# Refining an antibody against a DnaA C-terminal domain protein

The target is the chromosomal replication initiator DnaA C-terminal domain-containing protein from Filimonas.

Target sequence: MANMLKRERGTFPANPDFEMWLVENKGNFALSSVAAVVCEALRVDIKHLRARDKPQWITDARQIYCYMARNLTNASYNEIAMRICRMHPSVISAERNIKDKIAIQDEIIVEKVNIVYSYFRRVEYANA

Starting antibody Fv, with each chain numbered sequentially: VH: DVKLVESGGGLVKLGGSLKLSCAASGFTFDDYNLSWVRQTPEKRLELVAVIVPFINLAYYPDTVKGRFTISRDNAQNTLYLQMSSLKSEDTALYYCARFYPRPDEYDSYWGQGTTLTVSS VL: DVVMTQTPLSLPVSLGDQASISCRSSQSVSPNSPNTFLHWYLQKPGQSPKLLIYKISNRYSGVPDRFSGSGSGTDFTLKISRVEAEDLGVYFCSQDKQFVFTFGGGTKLEIK

In silico complex, binder last:
Amino acid sequence: MANMLKRERGTFPANPDFEMWLVENKGNFALSSVAAVVCEALRVDIKHLRARDKPQWITDARQIYCYMARNLTNASYNEIAMRICRMHPSVISAERNIKDKIAIQDEIIVEKVNIVYSYFRRVEYANA
Amino acid sequence: DVKLVESGGGLVKLGGSLKLSCAASGFTFDDYNLSWVRQTPEKRLELVAVIVPFINLAYYPDTVKGRFTISRDNAQNTLYLQMSSLKSEDTALYYCARFYPRPDEYDSYWGQGTTLTVSS
Amino acid sequence: DVVMTQTPLSLPVSLGDQASISCRSSQSVSPNSPNTFLHWYLQKPGQSPKLLIYKISNRYSGVPDRFSGSGSGTDFTLKISRVEAEDLGVYFCSQDKQFVFTFGGGTKLEIK
Repeated sequence: MANMLKRERGTFPANPDFEMWLVENKGNFALSSVAAVVCEALRVDIKHLRARDKPQWITDARQIYCYMARNLTNASYNEIAMRICRMHPSVISAERNIKDKIAIQDEIIVEKVNIVYSYFRRVEYANA
Repeated sequence: DVKLVESGGGLVKLGGSLKLSCAASGFTFDDYNLSWVRQTPEKRLELVAVIVPFINLAYYPDTVKGRFTISRDNAQNTLYLQMSSLKSEDTALYYCARFYPRPDEYDSYWGQGTTLTVSS
Repeated sequence: DVVMTQTPLSLPVSLGDQASISCRSSQSVSPNSPNTFLHWYLQKPGQSPKLLIYKISNRYSGVPDRFSGSGSGTDFTLKISRVEAEDLGVYFCSQDKQFVFTFGGGTKLEIK
């Protein structure tokens, strides 16, 4: 977990608070809550995540849902996949792809992940 | 087919309270963010509340925070705005709105509004 | 918080004139970002606001092609190539940031 973003590499795709926040919040969210926050933050419907559509904005949202679900919930790969009508290998691939894109500072993915993170923080403050 | 109908406006004294309603039809009520937007006599538009259904989140600007409460009744397809400690600057036409901006399509639906007048 | 500044506040025209309305945002807008978008609304007399242009330059369904939107960063423009009587009313720019909408002060398009 801690090695996903190494500080000395000069990559800064998400702020350091995000990486610590992921670690601190493992298992703190229900899977349905993660799906809802990702959908609202990235402006997609849950039915888009379940569909076979492949536009990049839907593909990005689906993969970010998988990534966030793996880091914030105790849900299994199968549980995460079932919510979006996929098989567990899709979740494994999505998690790896998002991790890799953060590591190389892919501008589009890092921006979307930061938007999702900021939305989770707004939800936390509303519930505090 | 989307329809939003506001009601409950009227004349209220300073410091008073009033509850607005918005009856919604033509869409799956639970699936959408719903908003209250007011238009002042100077024709300025201000978002005063939004409710996000999936994560039970409400947002209010500082001008109304602590005085206004947005809520929804999913069984009745009705959105509410409870207003208290009313000030003269709260005098406005209050719209119920559904904003649903998407990367590849946009919808924006507004009701006809209901007028609140706050008198001294 | 986002602040939207519209100019002019009042725009008197003759029918058939070109019209141009400016909107400046305190925060940058990107058409490729899901975080923040810029829109234009028209409120005709006695009506609620109606969506005219979304995501800077896209005309909403049923909007005539004499309306065009442009701009980038913080500066945006709505143009009407030939004003018709049905175009009269108050124009608002709006920035949505996630689920929060902020509106400009409005521009009243009216007959000289």

All structures and effects described here come from computer prediction, and none has been confirmed by experiment.

## Trial 1

Heavy-chain Tyr59, which has no steady contact with the target, is mutated to Trp. The predicted effect is negative. The complex can no longer be modelled with confidence, leaving the cause unclear, and the parent sequence stays.

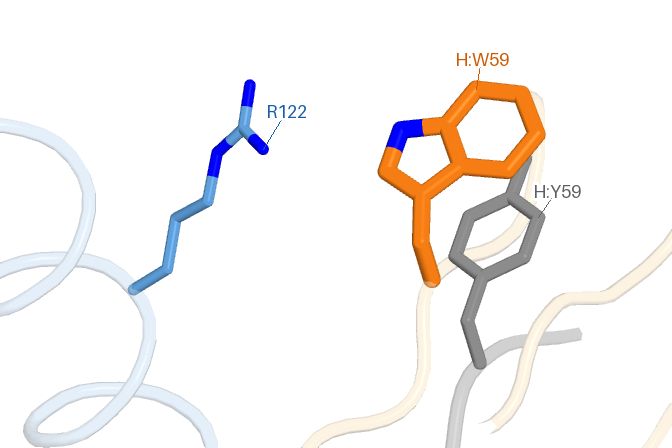
Heavy-chain Tyr59 to Trp near target Arg122, with the old side chain gray, the new one orange and the target blue. These views use one predicted model apiece and draw its polar contacts as dashes; the text follows the consensus of the predictions, so the two can differ.

## Trial 2

Light-chain Asp96 forms a salt bridge with target Arg43 and is changed to Asn. This is expected to hurt, so Asp stays. No reliable pose emerges, but Asn is similar in shape and uncharged, which suggests that the negative charge matters.

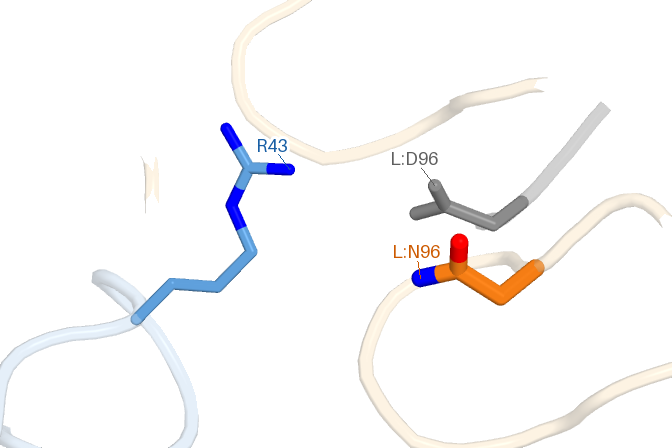
Light-chain Asp96 to Asn, with target Arg43.

## Trial 3

Two mutations come together: heavy-chain Leu57 to Val and light-chain Lys97 to Ser. The leucine packs against target Val123, while the lysine only grazes target Arg43. The predicted effect is neutral, and neither is kept. Val still reaches Val123 and Ser remains peripheral, although light-chain Gln98 loses its hydrogen bond to target Arg122.

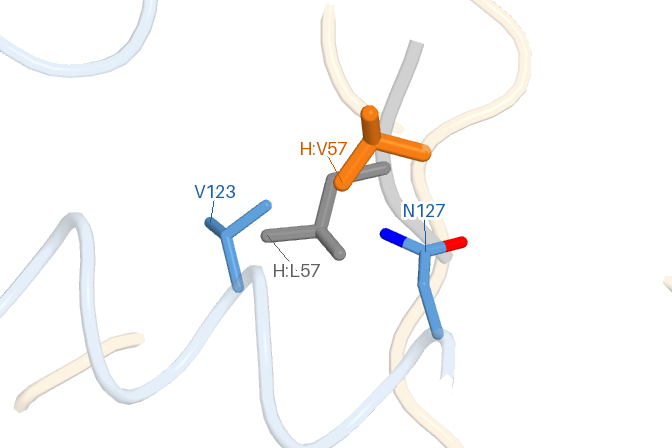
Heavy-chain Leu57 to Val, with target Val123 and Asn127 and the old binder laid onto the new pose.

## Trial 4

Heavy-chain Val52, with no lasting target contact, becomes Tyr. The mutation is expected to hurt and is dropped. The pose is too uncertain to interpret, though an aromatic ring may be too bulky here.

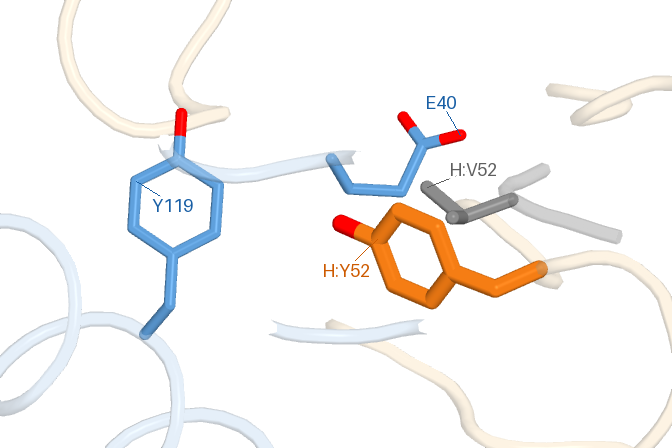
Heavy-chain Val52 to Tyr, with target Glu40 and Tyr119.

## Trial 5

This trial pairs heavy-chain Ile55 to Met with light-chain Phe99 to Ile. Ile55 rests against target Ala36 and Val123, and Phe99 against target Tyr119. Together they have a negative predicted effect and are discarded. Both replacements are hydrophobic, so shape may be the problem, but there is no dependable pose and neither can be singled out.

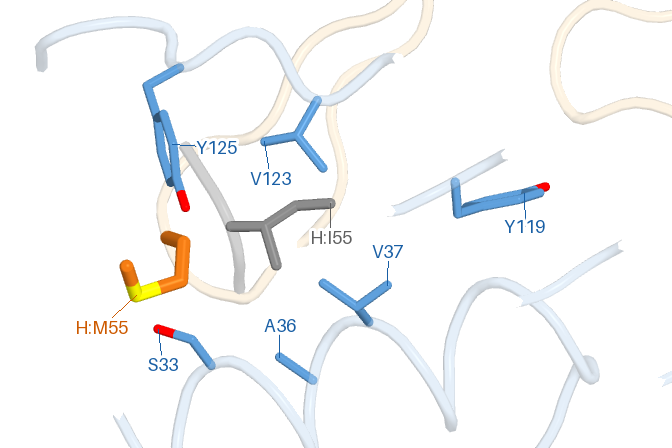
Heavy-chain Ile55 to Met, with target Ser33, Ala36, Val37, Tyr119, Val123 and Tyr125.

## Trial 6

Heavy-chain Asp104, which lies against target Trp57, becomes Trp, and light-chain Asp96, the partner of target Arg43, becomes Met. The pair is expected to hurt, and the parent sequence stands. The pose is again uncertain. Losing the salt bridge could be enough, as trial 2 suggests, but the Trp may contribute.

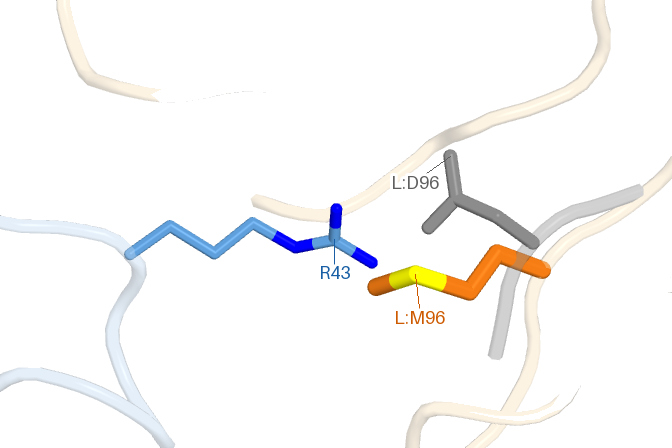
Light-chain Asp96 to Met, with target Arg43 and the variant laid onto the earlier design's pose.

## Trial 7

The heavy chain receives Asn33 to Ser and Val52 to Leu. Asn33 hydrogen-bonds to target Glu40, while Val52 makes no consistent contact. The predicted effect is strongly positive, and this variant becomes the parent sequence.

Ser33 preserves the bond to Glu40, and Leu52 packs against target Ala36, Val37 and Glu40. The pose shifts: heavy-chain Leu57 meets target Ser33, heavy-chain Ala58 meets target Ala126, and light-chain Asp96 adds a backbone hydrogen bond to target Arg43. Light-chain Asn35 loses its hold on target Arg43 and Ile115. Leu plausibly fills a space against the target helix that Val cannot span and Tyr overfills, but the two mutations share the credit.

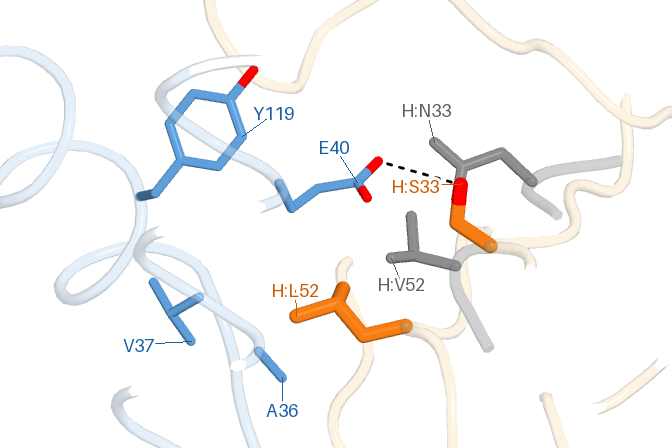
Heavy-chain Val52 to Leu and Asn33 to Ser, with target Ala36, Val37, Glu40 and Tyr119.

## Trial 8

Light-chain Lys97, now without a steady target contact, is mutated to Thr. Little change is predicted, so Lys remains. Thr makes no steady contact either. Elsewhere, heavy-chain Arg102 gains a salt bridge with target Asp45, while heavy-chain Phe54 leaves target Ile46.

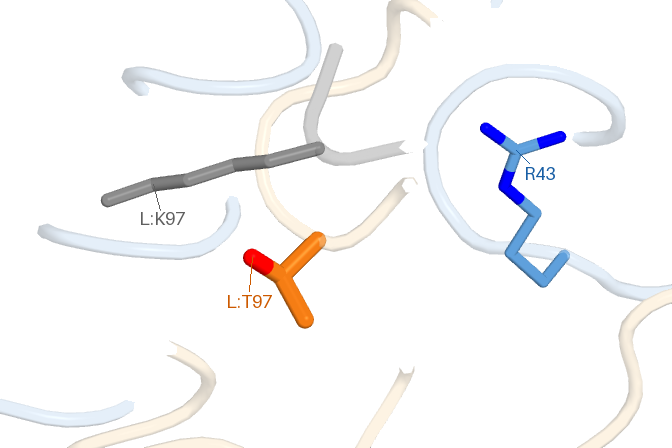
Light-chain Lys97 to Thr, with target Arg43.

## Trial 9

Heavy-chain Tyr100 to Glu is combined with light-chain Pro34 to Gln. Tyr100 hydrogen-bonds to target Asp45, and Pro34 packs against target Trp57 and Lys112. The combination is expected to hurt and is set aside. Glu100 loses contact, perhaps repelled by the like charge of Asp45, and Gln34 touches target Ile108 instead. Either change could be responsible.

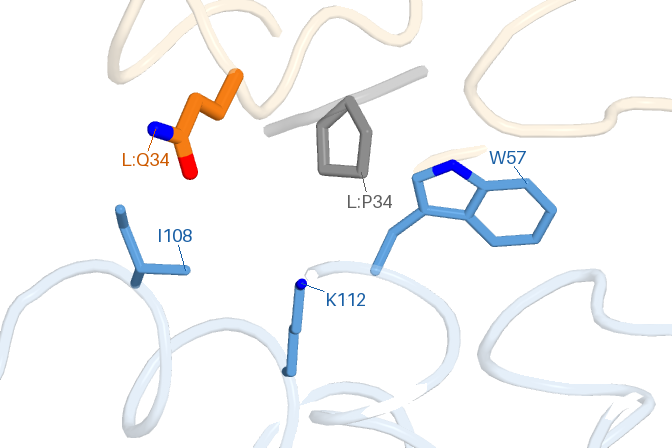
Light-chain Pro34 to Gln, with target Trp57, Ile108 and Lys112.

## Trial 10

Heavy-chain Ile55, nestled against target Ser32, Ser33 and Ala36, becomes Thr. The predicted effect is strongly negative, so Ile is retained. Thr touches both serines but misses Ala36. Heavy-chain Ala58 also leaves target Ala126, and light-chain Asp96 loses its backbone bond to target Arg43, although light-chain Asn35 regains one. In this parent sequence, the larger nonpolar side chain may help seat the loop.

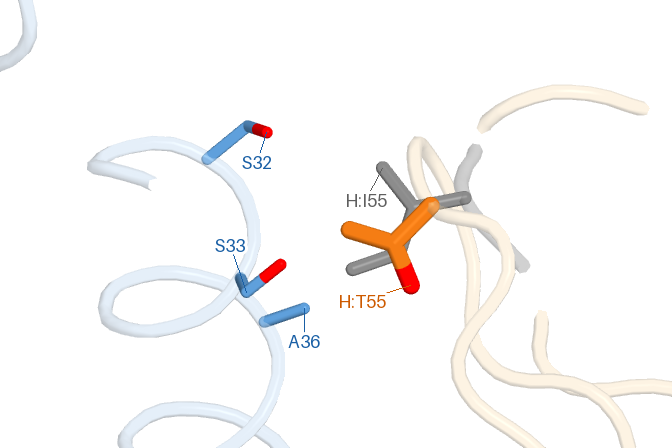
Heavy-chain Ile55 to Thr, with target Ser32, Ser33 and Ala36.

## Trial 11

The mutations are heavy-chain Leu57 to Phe and Asp104 to Tyr. Leu57 contacts target Ser33 and Tyr125, while Asp104 just brushes target Trp57. They are expected to hurt considerably, and neither is adopted. Phe57 trades Tyr125 for target Val123 and Tyr104 packs against Trp57, but heavy-chain Leu52 loses target Ala36. Despite new contacts elsewhere, one or both rings may disturb the fit against the helix.

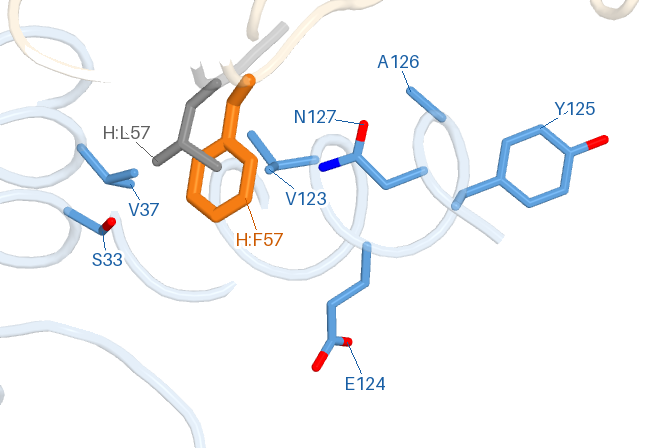
Heavy-chain Leu57 to Phe, with target Ser33, Val37 and Val123 through Asn127.

## Trial 12

Heavy-chain Asp31, which has no stable contact, becomes Glu, and heavy-chain Asp104, at the fringe of target Trp57, becomes Ser. The predicted effect is negligible, leaving the parent sequence unchanged. Neither new residue engages the target, so these aspartates appear to contribute little.

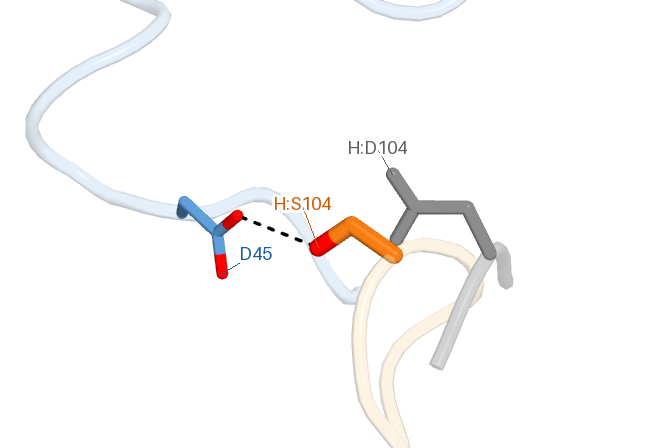
Heavy-chain Asp104 to Ser, with target Asp45 and the old binder laid onto the new pose.

## Trial 13

Heavy-chain Ala58 is changed to Thr. The alanine shares a backbone-to-backbone hydrogen bond with target Glu124 and packs against target Ala126. This mutation is expected to hurt and is not kept. Thr preserves that bond and adds another to the Glu124 backbone, but the Ala126 contact disappears, as does that of heavy-chain Arg102 with target Val44. A small side chain may matter more here than extra hydrogen bonding.

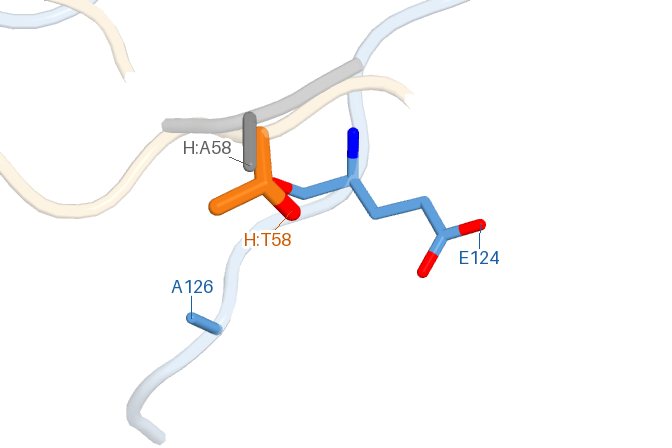
Heavy-chain Ala58 to Thr, with target Glu124 and Ala126.

## Trial 14

Heavy-chain Ala58, beside target Glu124 and Ala126, now becomes Leu, while light-chain Asn35, lightly touching target Leu42 and Arg43, becomes Arg. The predicted effect is negative, and both are dropped. Leu keeps the alanine's contacts, Arg only skims Leu42, and heavy-chain Phe54 loses target Ile46. Bulk at position 58 or a positive charge near Arg43 could be to blame.

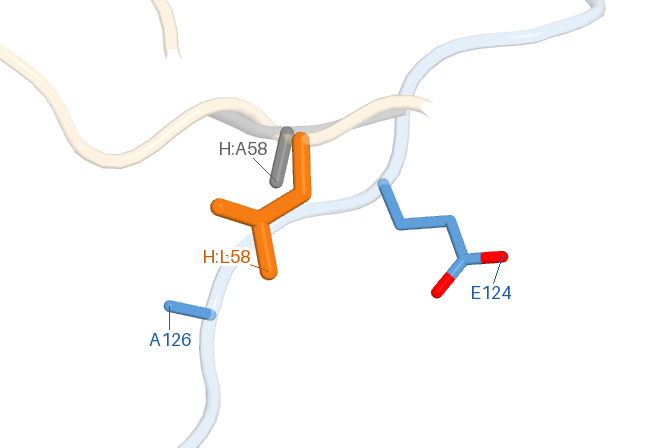
Heavy-chain Ala58 to Leu, with target Glu124 and Ala126.

## Trial 15

Asn replaces heavy-chain Ala58, the residue contacting target Glu124 and Ala126. This is expected to hurt, so Ala stays. The backbone bond survives, but the Ala126 packing goes, and heavy-chain Arg102 again loses target Val44. All the replacements tried here are larger than Ala, which suggests limited room where the backbones meet.

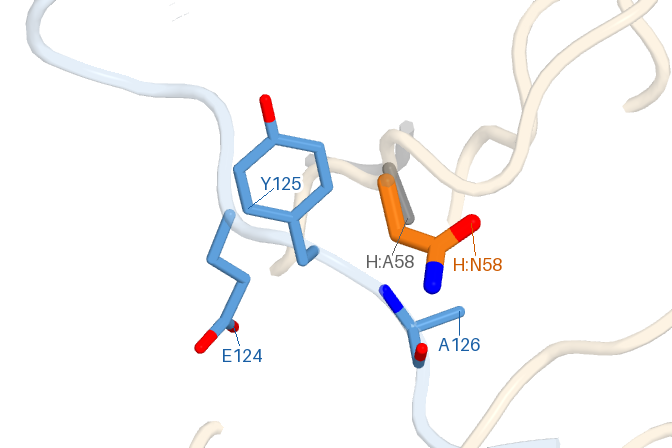
Heavy-chain Ala58 to Asn, with target Glu124, Tyr125 and Ala126.

## Trial 16

Light-chain Gln98 is mutated to Pro. The glutamine hydrogen-bonds to target Tyr119 through its backbone, and both bonds to and packs against target Arg122. The change is expected to help, and it joins the parent sequence.

Pro gives up Arg122 but keeps the Tyr119 bond and packs against target Ala41, Arg43 and Tyr119. Heavy-chain Pro101 gains a backbone bond to Arg43, and heavy-chain Arg102 gains a salt bridge with target Asp45 while leaving target Val44. Heavy-chain Ala58 loses target Ala126. The compact proline ring probably suits this niche and may stiffen the loop.

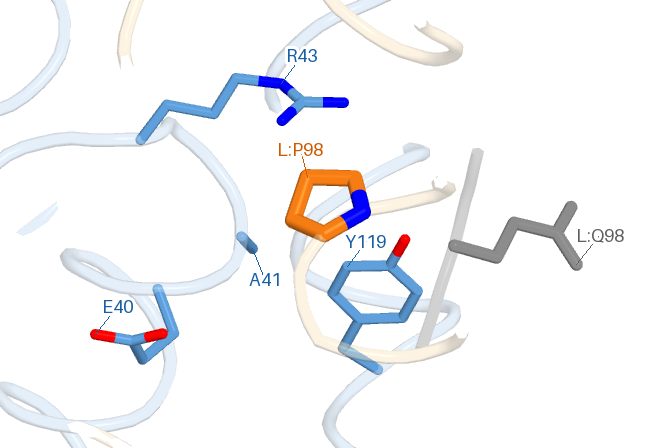
Light-chain Gln98 to Pro, with target Glu40, Ala41, Arg43 and Tyr119 and the old binder laid onto the new pose.

## Trial 17

Heavy-chain Ile55, which now touches only target Ser33, is again changed to Thr. The predicted effect is positive, and Thr is carried forward.

Thr both packs against Ser33 and hydrogen-bonds to it. Heavy-chain Pro53 gains target Ala36, and heavy-chain Phe54 gains target Ala35 and a backbone bond to target Ser32. Heavy-chain Leu52 loses target Glu40, and heavy-chain Arg102 its bridge to target Asp45. The same mutation was strongly unfavorable in trial 10, whose parent sequence lacked only light-chain Pro98. Here Ile has no Ala36 contact to lose, which may let a hydroxyl facing serine pay off.

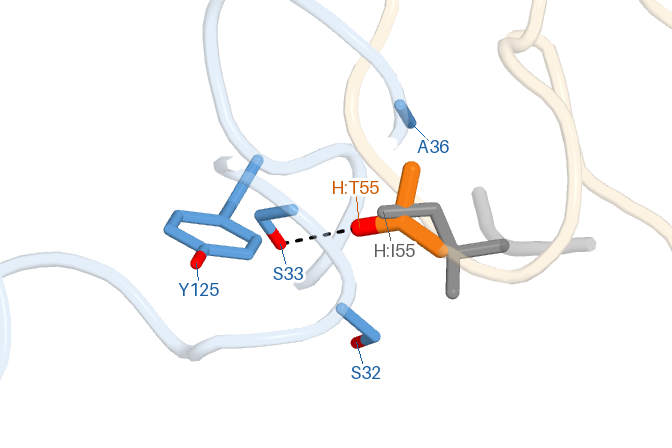
Heavy-chain Ile55 to Thr, with target Ser32, Ser33, Ala36 and Tyr125.

## What the target wants

The best design carries heavy-chain Ser33, Leu52 and Thr55 with light-chain Pro98. Its interface is confidently modelled, and it is predicted to bind far better than the starting antibody.

Final sequence: VH: DVKLVESGGGLVKLGGSLKLSCAASGFTFDDYSLSWVRQTPEKRLELVAVILPFTNLAYYPDTVKGRFTISRDNAQNTLYLQMSSLKSEDTALYYCARFYPRPDEYDSYWGQGTTLTVSS VL: DVVMTQTPLSLPVSLGDQASISCRSSQSVSPNSPNTFLHWYLQKPGQSPKLLIYKISNRYSGVPDRFSGSGSGTDFTLKISRVEAEDLGVYFCSQDKPFVFTFGGGTKLEIK

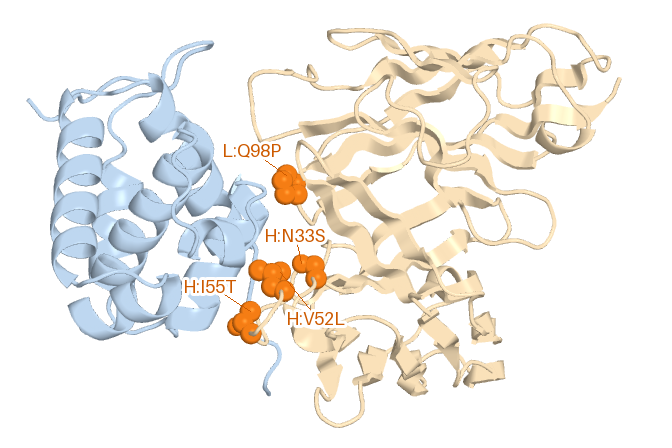
The final complex, with the target pale blue, the binder pale orange and the mutated side chains as orange spheres.

Along the target helix from Ser32 to Ala41, the predictions favor a medium aliphatic side chain, heavy-chain Leu52, against Ala36 and Val37, together with heavy-chain Ser33 bonding to Glu40. Heavy-chain Thr55 suits target Ser33, but it is favored only with light-chain Pro98 present.

At target Arg43, they favor the negative charge of light-chain Asp96, with heavy-chain Tyr100 nearby bonding to target Asp45. Light-chain Pro98 and Phe99 cover target Tyr119. Along the target's tail, aliphatic heavy-chain Leu57 supplies packing, and small heavy-chain Ala58 pairs its backbone with Glu124.

The predictions argue against neutralizing light-chain Asp96, enlarging heavy-chain Ala58, or placing Tyr at heavy-chain 52 or Trp at heavy-chain 59. Aromatics at heavy-chain 57 and 104 are also suspect, though they were tried only in combinations.